The site on this target, a putative polyketide cyclase from Streptomyces, posed an awkward chemical problem. It was mostly helical and mixed acidic side chains with small alanines and serines and a few basic groups, so a binder had to fit a polar surface while making up for the water it displaced.

Target sequence: MYQNLIVARMDPAEADSVAKIFAESDASDLPHRIGVSRRTLWRFHDLYFHLVEGEEDITPNLYRARSHPLYEDIHVKLARHIRPYDPAWSEPKDAMASPFYTWENRR

Starting nanobody: QVQLVESGGALVQPGGSLRLSCAASGFTSGGYIARWYRQAPGKEREWVAGMSGAYGVKSYEDSVKGRFTISRDDARNTVYLQMNSLKPEDTAVYYCNVKDDGNYWGQGTQVTVSS

Folding the sequences together gives this model.
């Protein structure tokens, strides 16, 4: 299972609005086109964390989906609630956290 | 093992209506996502409609908005697609898709719209 962690800013009071926007999009074909198996949204103060899990790295399919109407729709809706963590943001991977330690319990 | 069985597909004239059903087993909560897809001969499978479990939000492909309605009956573990004002372009095999921890597909039901 591959993971992508997206970090941005959000007023925590807007979490329900953001969840509804994703619920609408997740009922569409967009998660299948990108290869999303699970999506979890977290808030902490003014921070927004978005964990995406898939059987493969979702990044290539995410970039291909950027021109699809379903992607454009959710992108526009989310822009009212989610702001870049870094003002220099220009593309999806600019918001993706880098893993720097992993541990698995092996037997 | 979860199984999905679609039914209700038929031959209808343009302007007619059909209701498709997708009976599911093994789901005990309203958290699952339900979707309908369709595939016409020689074409890729395309998404038609979906319904979130968590918030009850419905979503539709543009060409079916106002004509098709997705719904579900949790007591019967059944997902529906009400199709009104049917057009020849709606001719396809319709597939039910249900997603929770797993991702499940039915075998499809044929809808044919022709004069």
């Amino acid at each position: 299972m591959y993971q992508n962690l997206i970090v941005a800013r959000m007023d925590p009071a807007e979490a329900d609005s953001v969840a509804k926007i994703f619920a609408e999009s997740d009922a569409s074909d967009l998660p299948h086109r990108i290869g999303v198996s699970r999506r979890t949204l977290w808030r902490f103060h003014d921070l927004y964390f978005h964990l995406v899990e898939g059987e493969e790295d979702i990044t290539p399919n995410l970039y291909r989906a950027r021109s699809h109407p379903l992607y454009e729709d959710i992108h526009v809706k989310l822009a009212r609630h989610i702001r870049p963590y870094d003002p220099a943001w220009s593309e999806p991977k600019d918001a993706m956290a880098s893993p720097f330690y992993t541990w698995e319990n092996r037997r | 093992q979860v199984q999905l069985v679609e039914s209700g597909g038929a031959l209808v004239q343009p302007g007619g209506s059909l209701r498709l059903s997708c009976a599911a087993s093994g789901f005990t909560s309203g958290g699952y996502i339900a979707r309908w897809y369709r595939q016409a001969p020689g074409k890729e499978r395309e998404w038609v409609a979906g319904m979130s479990g968590a918030y009850g939000v419905k979503s539709y492909e543009d060409s079916v908005k106002g004509r098709f309605t997705i719904s579900r009956d949790d007591a019967r573990n059944t997902v529906y697609l009400q199709m009104n004002s049917l057009k020849p372009e709606d001719t396809a095999v319709y597939y039910c898709n249900v997603k929770d921890d797993g991702n499940y597909w039915g075998q499809g039901t044929q809808v044919t719209v022709s004069s």

Numbering runs sequentially along each chain, not by an antibody scheme. Nothing was measured: the structures were computed, and each substitution was judged by how a prediction rated the interface.

## Candidate 1: position 57

The first substitution was valine 57 to phenylalanine, in CDR2, where the valine packed against the target's Glu24. Computed binding went down sharply, and no reliable pose emerged. The ring was probably too bulky to sit against the helix.

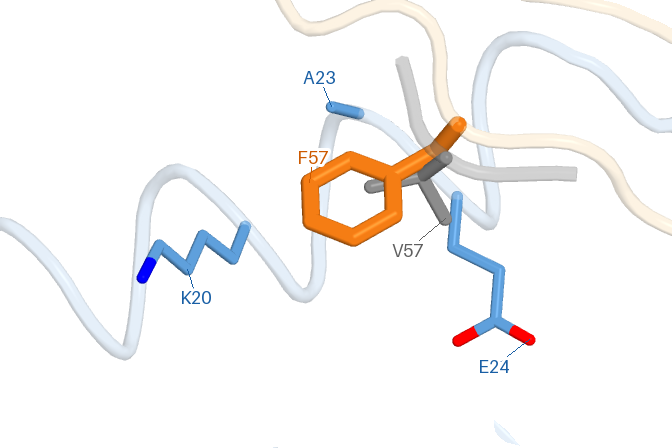
Valine 57 to phenylalanine near the target's Lys20, Ala23 and Glu24, with the old side chain gray, the new one orange and target residues blue. Here and below, any dashes link polar atoms that lie close in one sampled model; the description keeps to bonds found in a majority of the models.

## Candidate 2: position 57

The same neighbor of the target's Glu24 was changed from valine 57 to tryptophan. This scored far below the current lead, still the starting design. The model could not place the binder with confidence, again suggesting too little room.

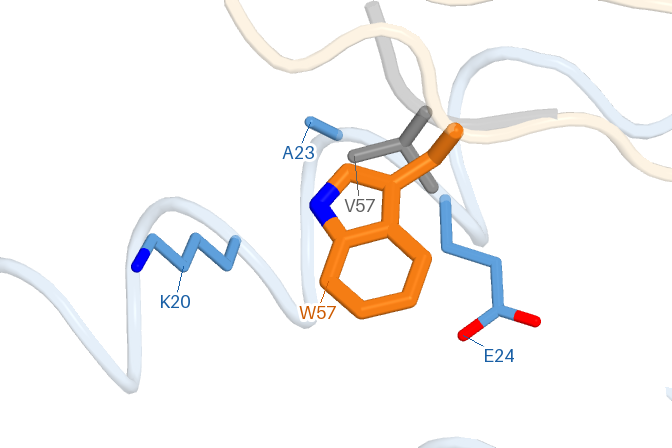
Valine 57 to tryptophan near the target's Lys20, Ala23 and Glu24.

## Candidate 3: position 35

Arginine 35 to glutamate replaced a CDR1 residue that hydrogen-bonded to the target's backbone at Asp26 and Ser28 and rested against Ala27. The calculation strongly disfavored it and gave no dependable complex. Glutamate cannot donate those bonds, and its charge was probably unwelcome among the target's aspartates.

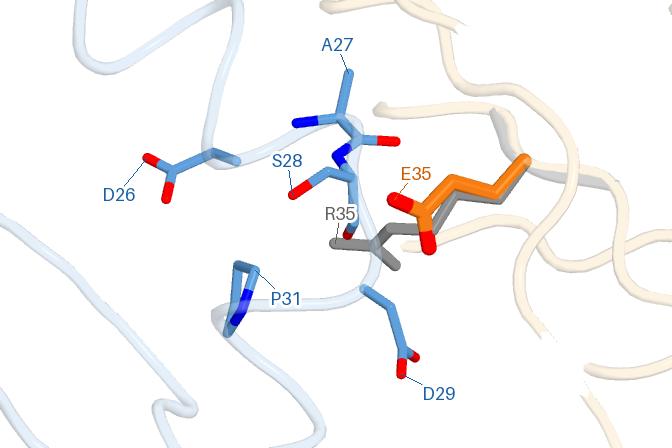
Arginine 35 to glutamate, overlaid on the earlier pose, by the target's Asp26, Ser28 and Asp29.

## Candidate 4: position 59

Serine 59 to aspartate altered a CDR2 residue that only grazed the target's Glu24, Ala27 and Ser28. The modelled interface deteriorated badly, leaving the pose uncertain. Repulsion from Glu24 was a plausible cause.

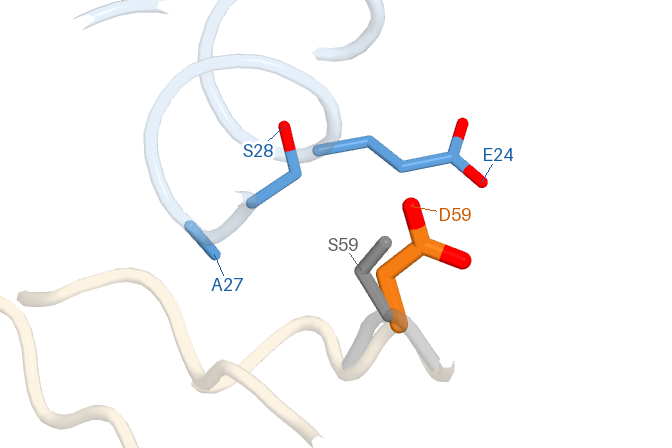
Serine 59 to aspartate, overlaid on the earlier pose, by the target's Glu24, Ala27 and Ser28.

## Candidate 5: positions 33, 50 and 59

This candidate combined isoleucine 33 to phenylalanine, glycine 50 to leucine and serine 59 to aspartate. On the target, the isoleucine lay against Asp26, the glycine skimmed Ala27 and the serine grazed Glu24, Ala27 and Ser28. The set was predicted to be highly deleterious, with no convincing pose. The aspartate had been damaging alone, so the two larger residues could not be judged.

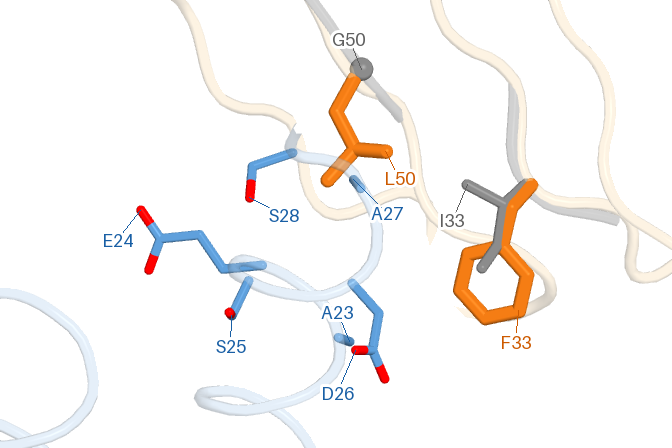
Isoleucine 33 to phenylalanine and glycine 50 to leucine, overlaid on the earlier pose, by the target's Asp26 and Ala27.

## Candidate 6: position 59

Serine 59 to glutamate put a longer side chain where the serine brushed the target's Glu24, Ala27 and Ser28. Computed binding fell steeply, and the placement became unreliable. Two acids with the same outcome pointed to charge as the problem.

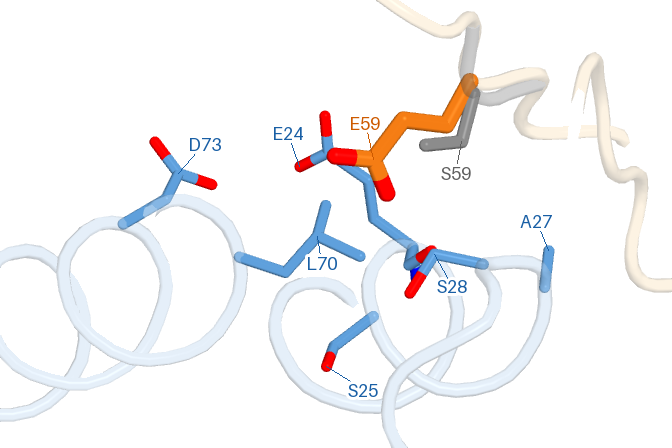
Serine 59 to glutamate, overlaid on the earlier pose, by the target's Glu24, Ser28 and Asp73.

## Candidate 7: position 50

Glycine 50 to aspartate added a side chain at a CDR2 position in faint contact with the target's Ala27. It scored far below the current lead and yielded no trustworthy pose. Crowding, buried charge or both could have been responsible.

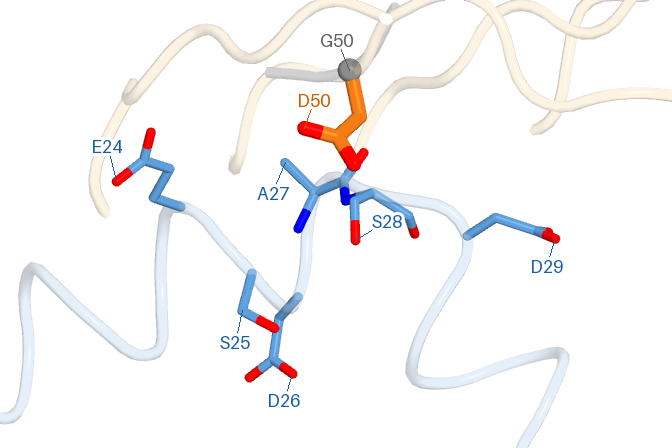
Glycine 50 to aspartate, overlaid on the earlier pose, by the target's Asp26, Ala27 and Ser28.

## Candidate 8: positions 35, 55 and 59

Arginine 35 to lysine, tyrosine 55 to serine and serine 59 to aspartate came together. The arginine bonded to the target's backbone at Asp26 and Ser28, the tyrosine covered Ala19, Lys20 and Ala23, and the serine lightly met Glu24, Ala27 and Ser28. The calculation heavily disfavored the trio and settled on no pose. Lysine offers fewer hydrogen bonds than arginine and serine less surface than tyrosine, but the aspartate alone could have explained the loss.

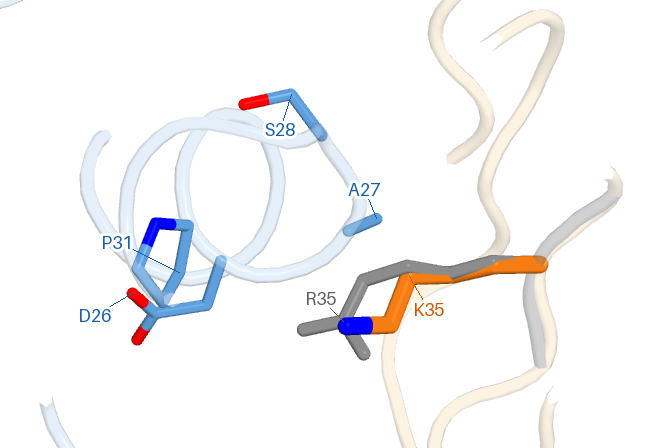
Arginine 35 to lysine, overlaid on the earlier pose, by the target's Asp26, Ala27 and Ser28.

## Candidate 9: position 99

In CDR3, lysine 99 to phenylalanine removed a hydrogen bond to the backbone of the target's Ser37. The substitution was predicted to be neutral, and the current lead stayed. The ring made only glancing contact with Ser37, suggesting that the bond had contributed little.

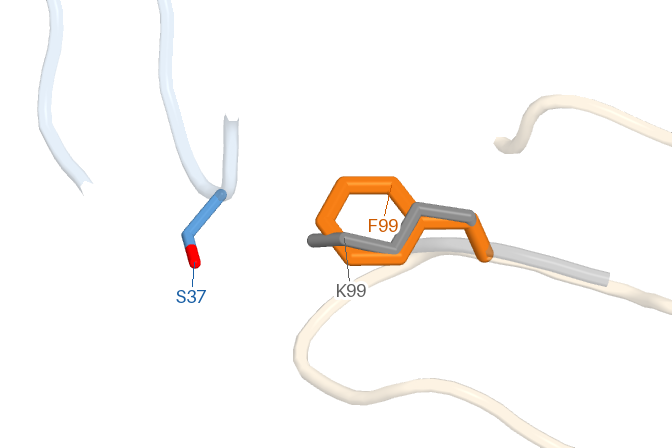
Lysine 99 to phenylalanine near the target's Ser37.

## Candidate 10: position 52

Serine 52 to tyrosine enlarged a CDR2 residue nestled against the target's Ala23. The modelled interface deteriorated severely, and no credible arrangement remained. The ring probably could not fit so near the helix.

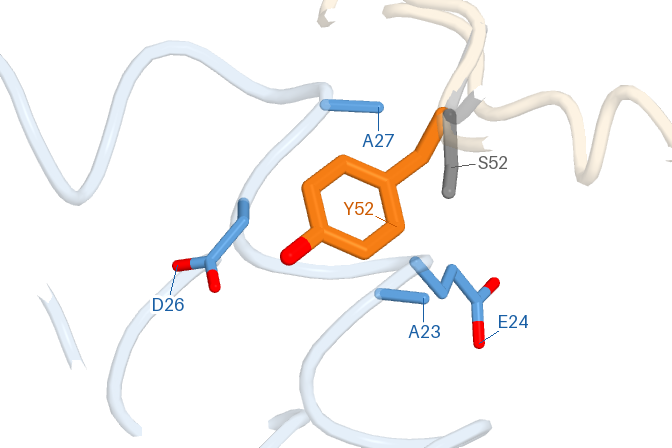
Serine 52 to tyrosine, overlaid on the earlier pose, by the target's Ala23, Asp26 and Ala27.

## Candidate 11: position 52

Serine 52 to asparagine changed the same contact with the target's Ala23. Computed binding went up sharply, and this became the current lead. Asn52 kept the packing and added a hydrogen bond to the Ala23 backbone, while the binder's Val57 gained contact with the target's Lys20. The amide seemed long enough to reach the main chain without crowding it.

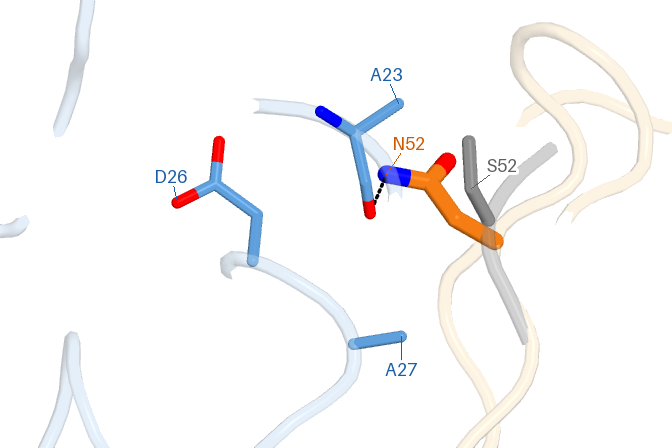
Serine 52 to asparagine near the target's Ala23, Asp26 and Ala27.

## Candidate 12: position 50

Glycine 50 to alanine added just a methyl group where the binder skimmed the target's Ala27. It was predicted to be strongly deleterious, with no reliable pose. Since alanine and aspartate both fared badly, the position probably lacked room for a side chain or needed glycine's backbone freedom.

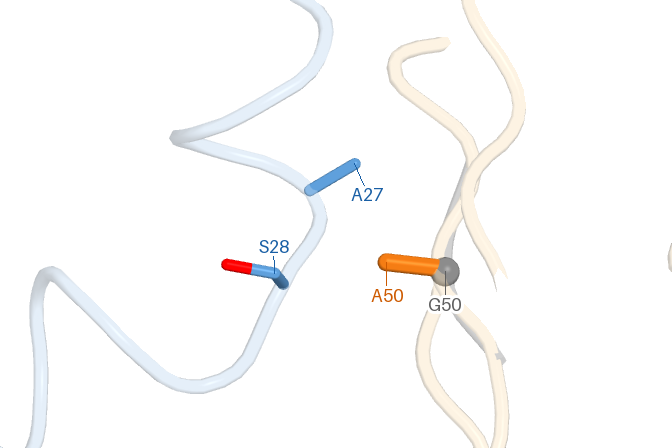
Glycine 50 to alanine, overlaid on the earlier pose, by the target's Ala27 and Ser28.

## Candidate 13: position 59

Serine 59 to asparagine revisited the light contact with the target's Glu24, Ala27 and Ser28. The modelled interface improved, and Asn59 joined Asn52 in the current lead. It formed a hydrogen bond to the Glu24 backbone. Asparagine resembles aspartate in size but is neutral and can donate such a bond, which likely explained their opposite outcomes.

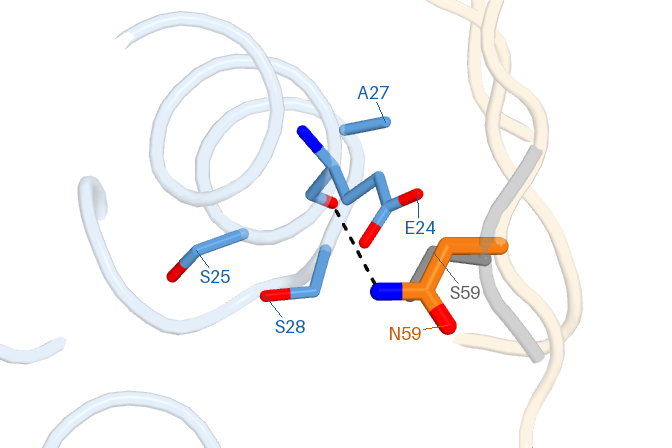
Serine 59 to asparagine near the target's Glu24, Ala27 and Ser28.

## Candidate 14: positions 33, 52 and 59

Isoleucine 33 to valine accompanied asparagine 52 to leucine and asparagine 59 to phenylalanine. The isoleucine packed against the target's Asp26, and the asparagines bonded to its backbone at Ala23 and Glu24. This candidate scored far below the current lead and lacked a dependable pose. Losing both hydrogen bonds was a likely cause, though no substitution was isolated.

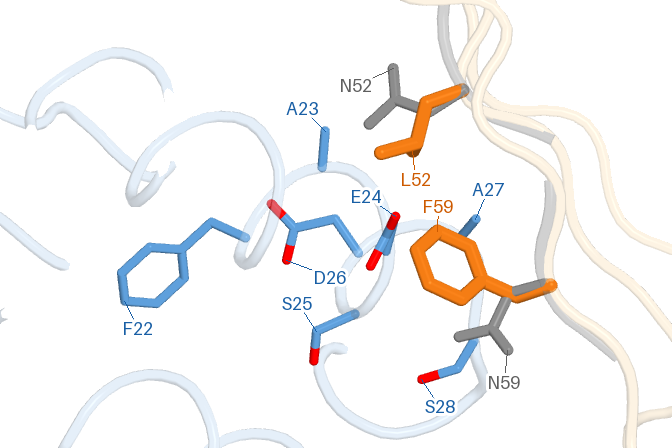
Asparagine 52 to leucine and asparagine 59 to phenylalanine, overlaid on the earlier pose, by the target's Ala23 and Glu24.

## Candidate 15: position 33

Isoleucine 33 to glutamine made polar the CDR1 residue lying against the target's Asp26. Computed binding went down a long way. Gln33 scarcely reached Asp26, so isoleucine's branched shape probably supplied packing that a flexible amide could not.

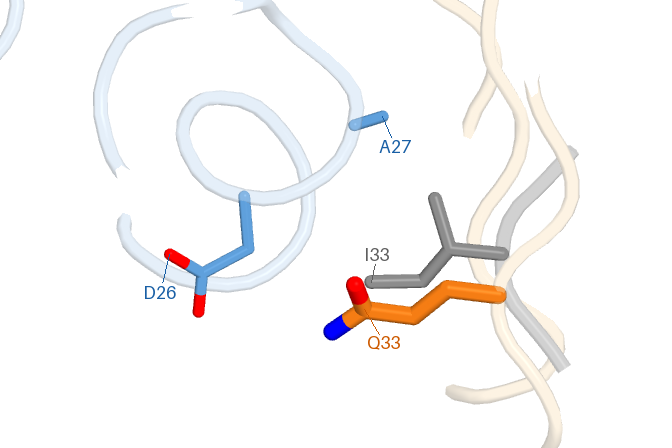
Isoleucine 33 to glutamine near the target's Asp26 and Ala27.

## Candidate 16: positions 57, 99 and 101

This candidate carried valine 57 to serine, lysine 99 to aspartate and aspartate 101 to glutamate. The valine packed against the target's Lys20, Ala23 and Glu24. By now the lysine only brushed Ser37, and the aspartate, once salt-bridged to the target's Arg38, had no stable partner. The calculation favored the combination, and all three entered the current lead.

Ser57 kept Ala23 and Glu24 but lost Lys20, and Glu101 found no lasting contact. The binder's Asp99 and Asn103 both gained hydrogen bonds to the target's His32. Those bonds may have driven the gain, but no single substitution could be credited.

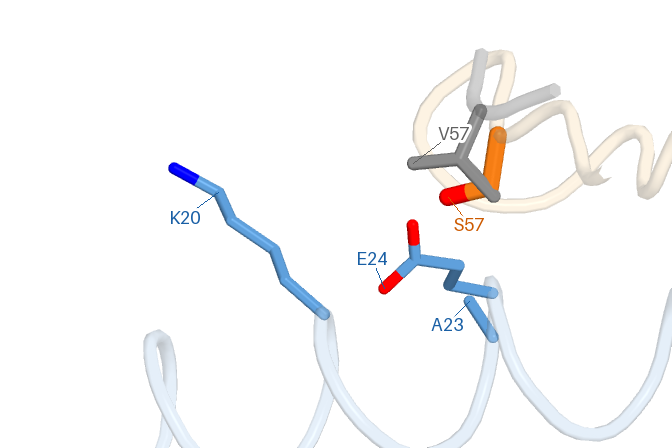
Valine 57 to serine near the target's Lys20, Ala23 and Glu24.

## Candidate 17: position 57

Serine 57 to histidine replaced a residue resting against the target's Ala23 and Glu24. The substitution was predicted to be markedly deleterious. His57 kept both contacts and reached Lys20, while the binder's Tyr55 shifted from the target's Lys20 to Ala23. The contacts alone did not explain the drop, though every ring tried here had fared badly, suggesting crowding.

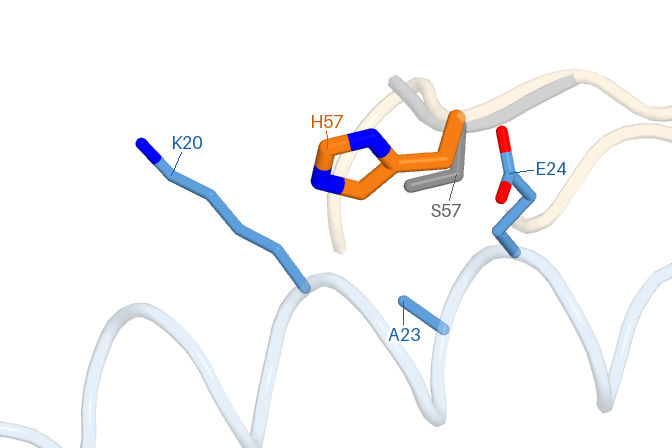
Serine 57 to histidine near the target's Lys20, Ala23 and Glu24.

## The final design and the target's preferences

Candidate 16 was the best overall, carrying Asn52, Ser57, Asn59, Asp99 and Glu101. It scored far above the starting design, with a confidently predicted interface.

Final nanobody: QVQLVESGGALVQPGGSLRLSCAASGFTSGGYIARWYRQAPGKEREWVAGMNGAYGSKNYEDSVKGRFTISRDDARNTVYLQMNSLKPEDTAVYYCNVDDEGNYWGQGTQVTVSS

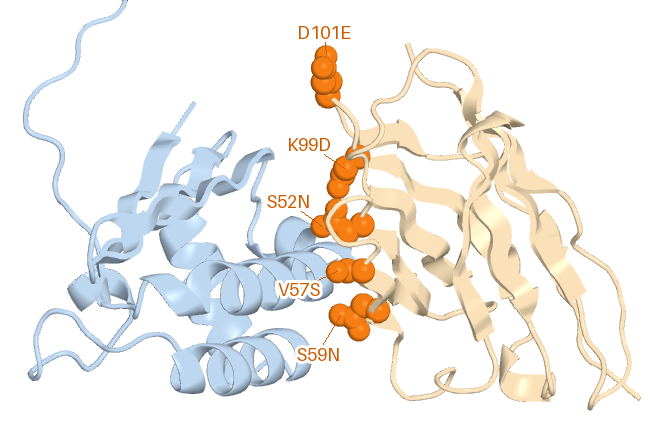
The final complex, with the target pale blue, the binder pale orange and side chains that differ from the start as orange spheres.

The predictions favored compact, neutral hydrogen-bond donors along the helix backbone: the binder's Asn52 at the target's Ala23, and Asn59 at Glu24. They also favored keeping Arg35 for the backbone of Asp26 and Ser28, Ile33 for packing against Asp26, glycine at position 50 and a small residue at 57.

The binder's Tyr37 bonded to the target's Asp29, Trp47 covered Ala27 through Asp29 and Leu70, and Tyr55 lay over Ala19 and Lys20, though none was tested alone. The target's His32 drew hydrogen bonds from the binder's Arg35, Tyr37, Asp99 and Asn103, suggesting a place for polar partners.

The calculation disfavored acids at binder positions 35, 50 and 59, rings at 52 and 57, glutamine at 33 and even a methyl group at 50.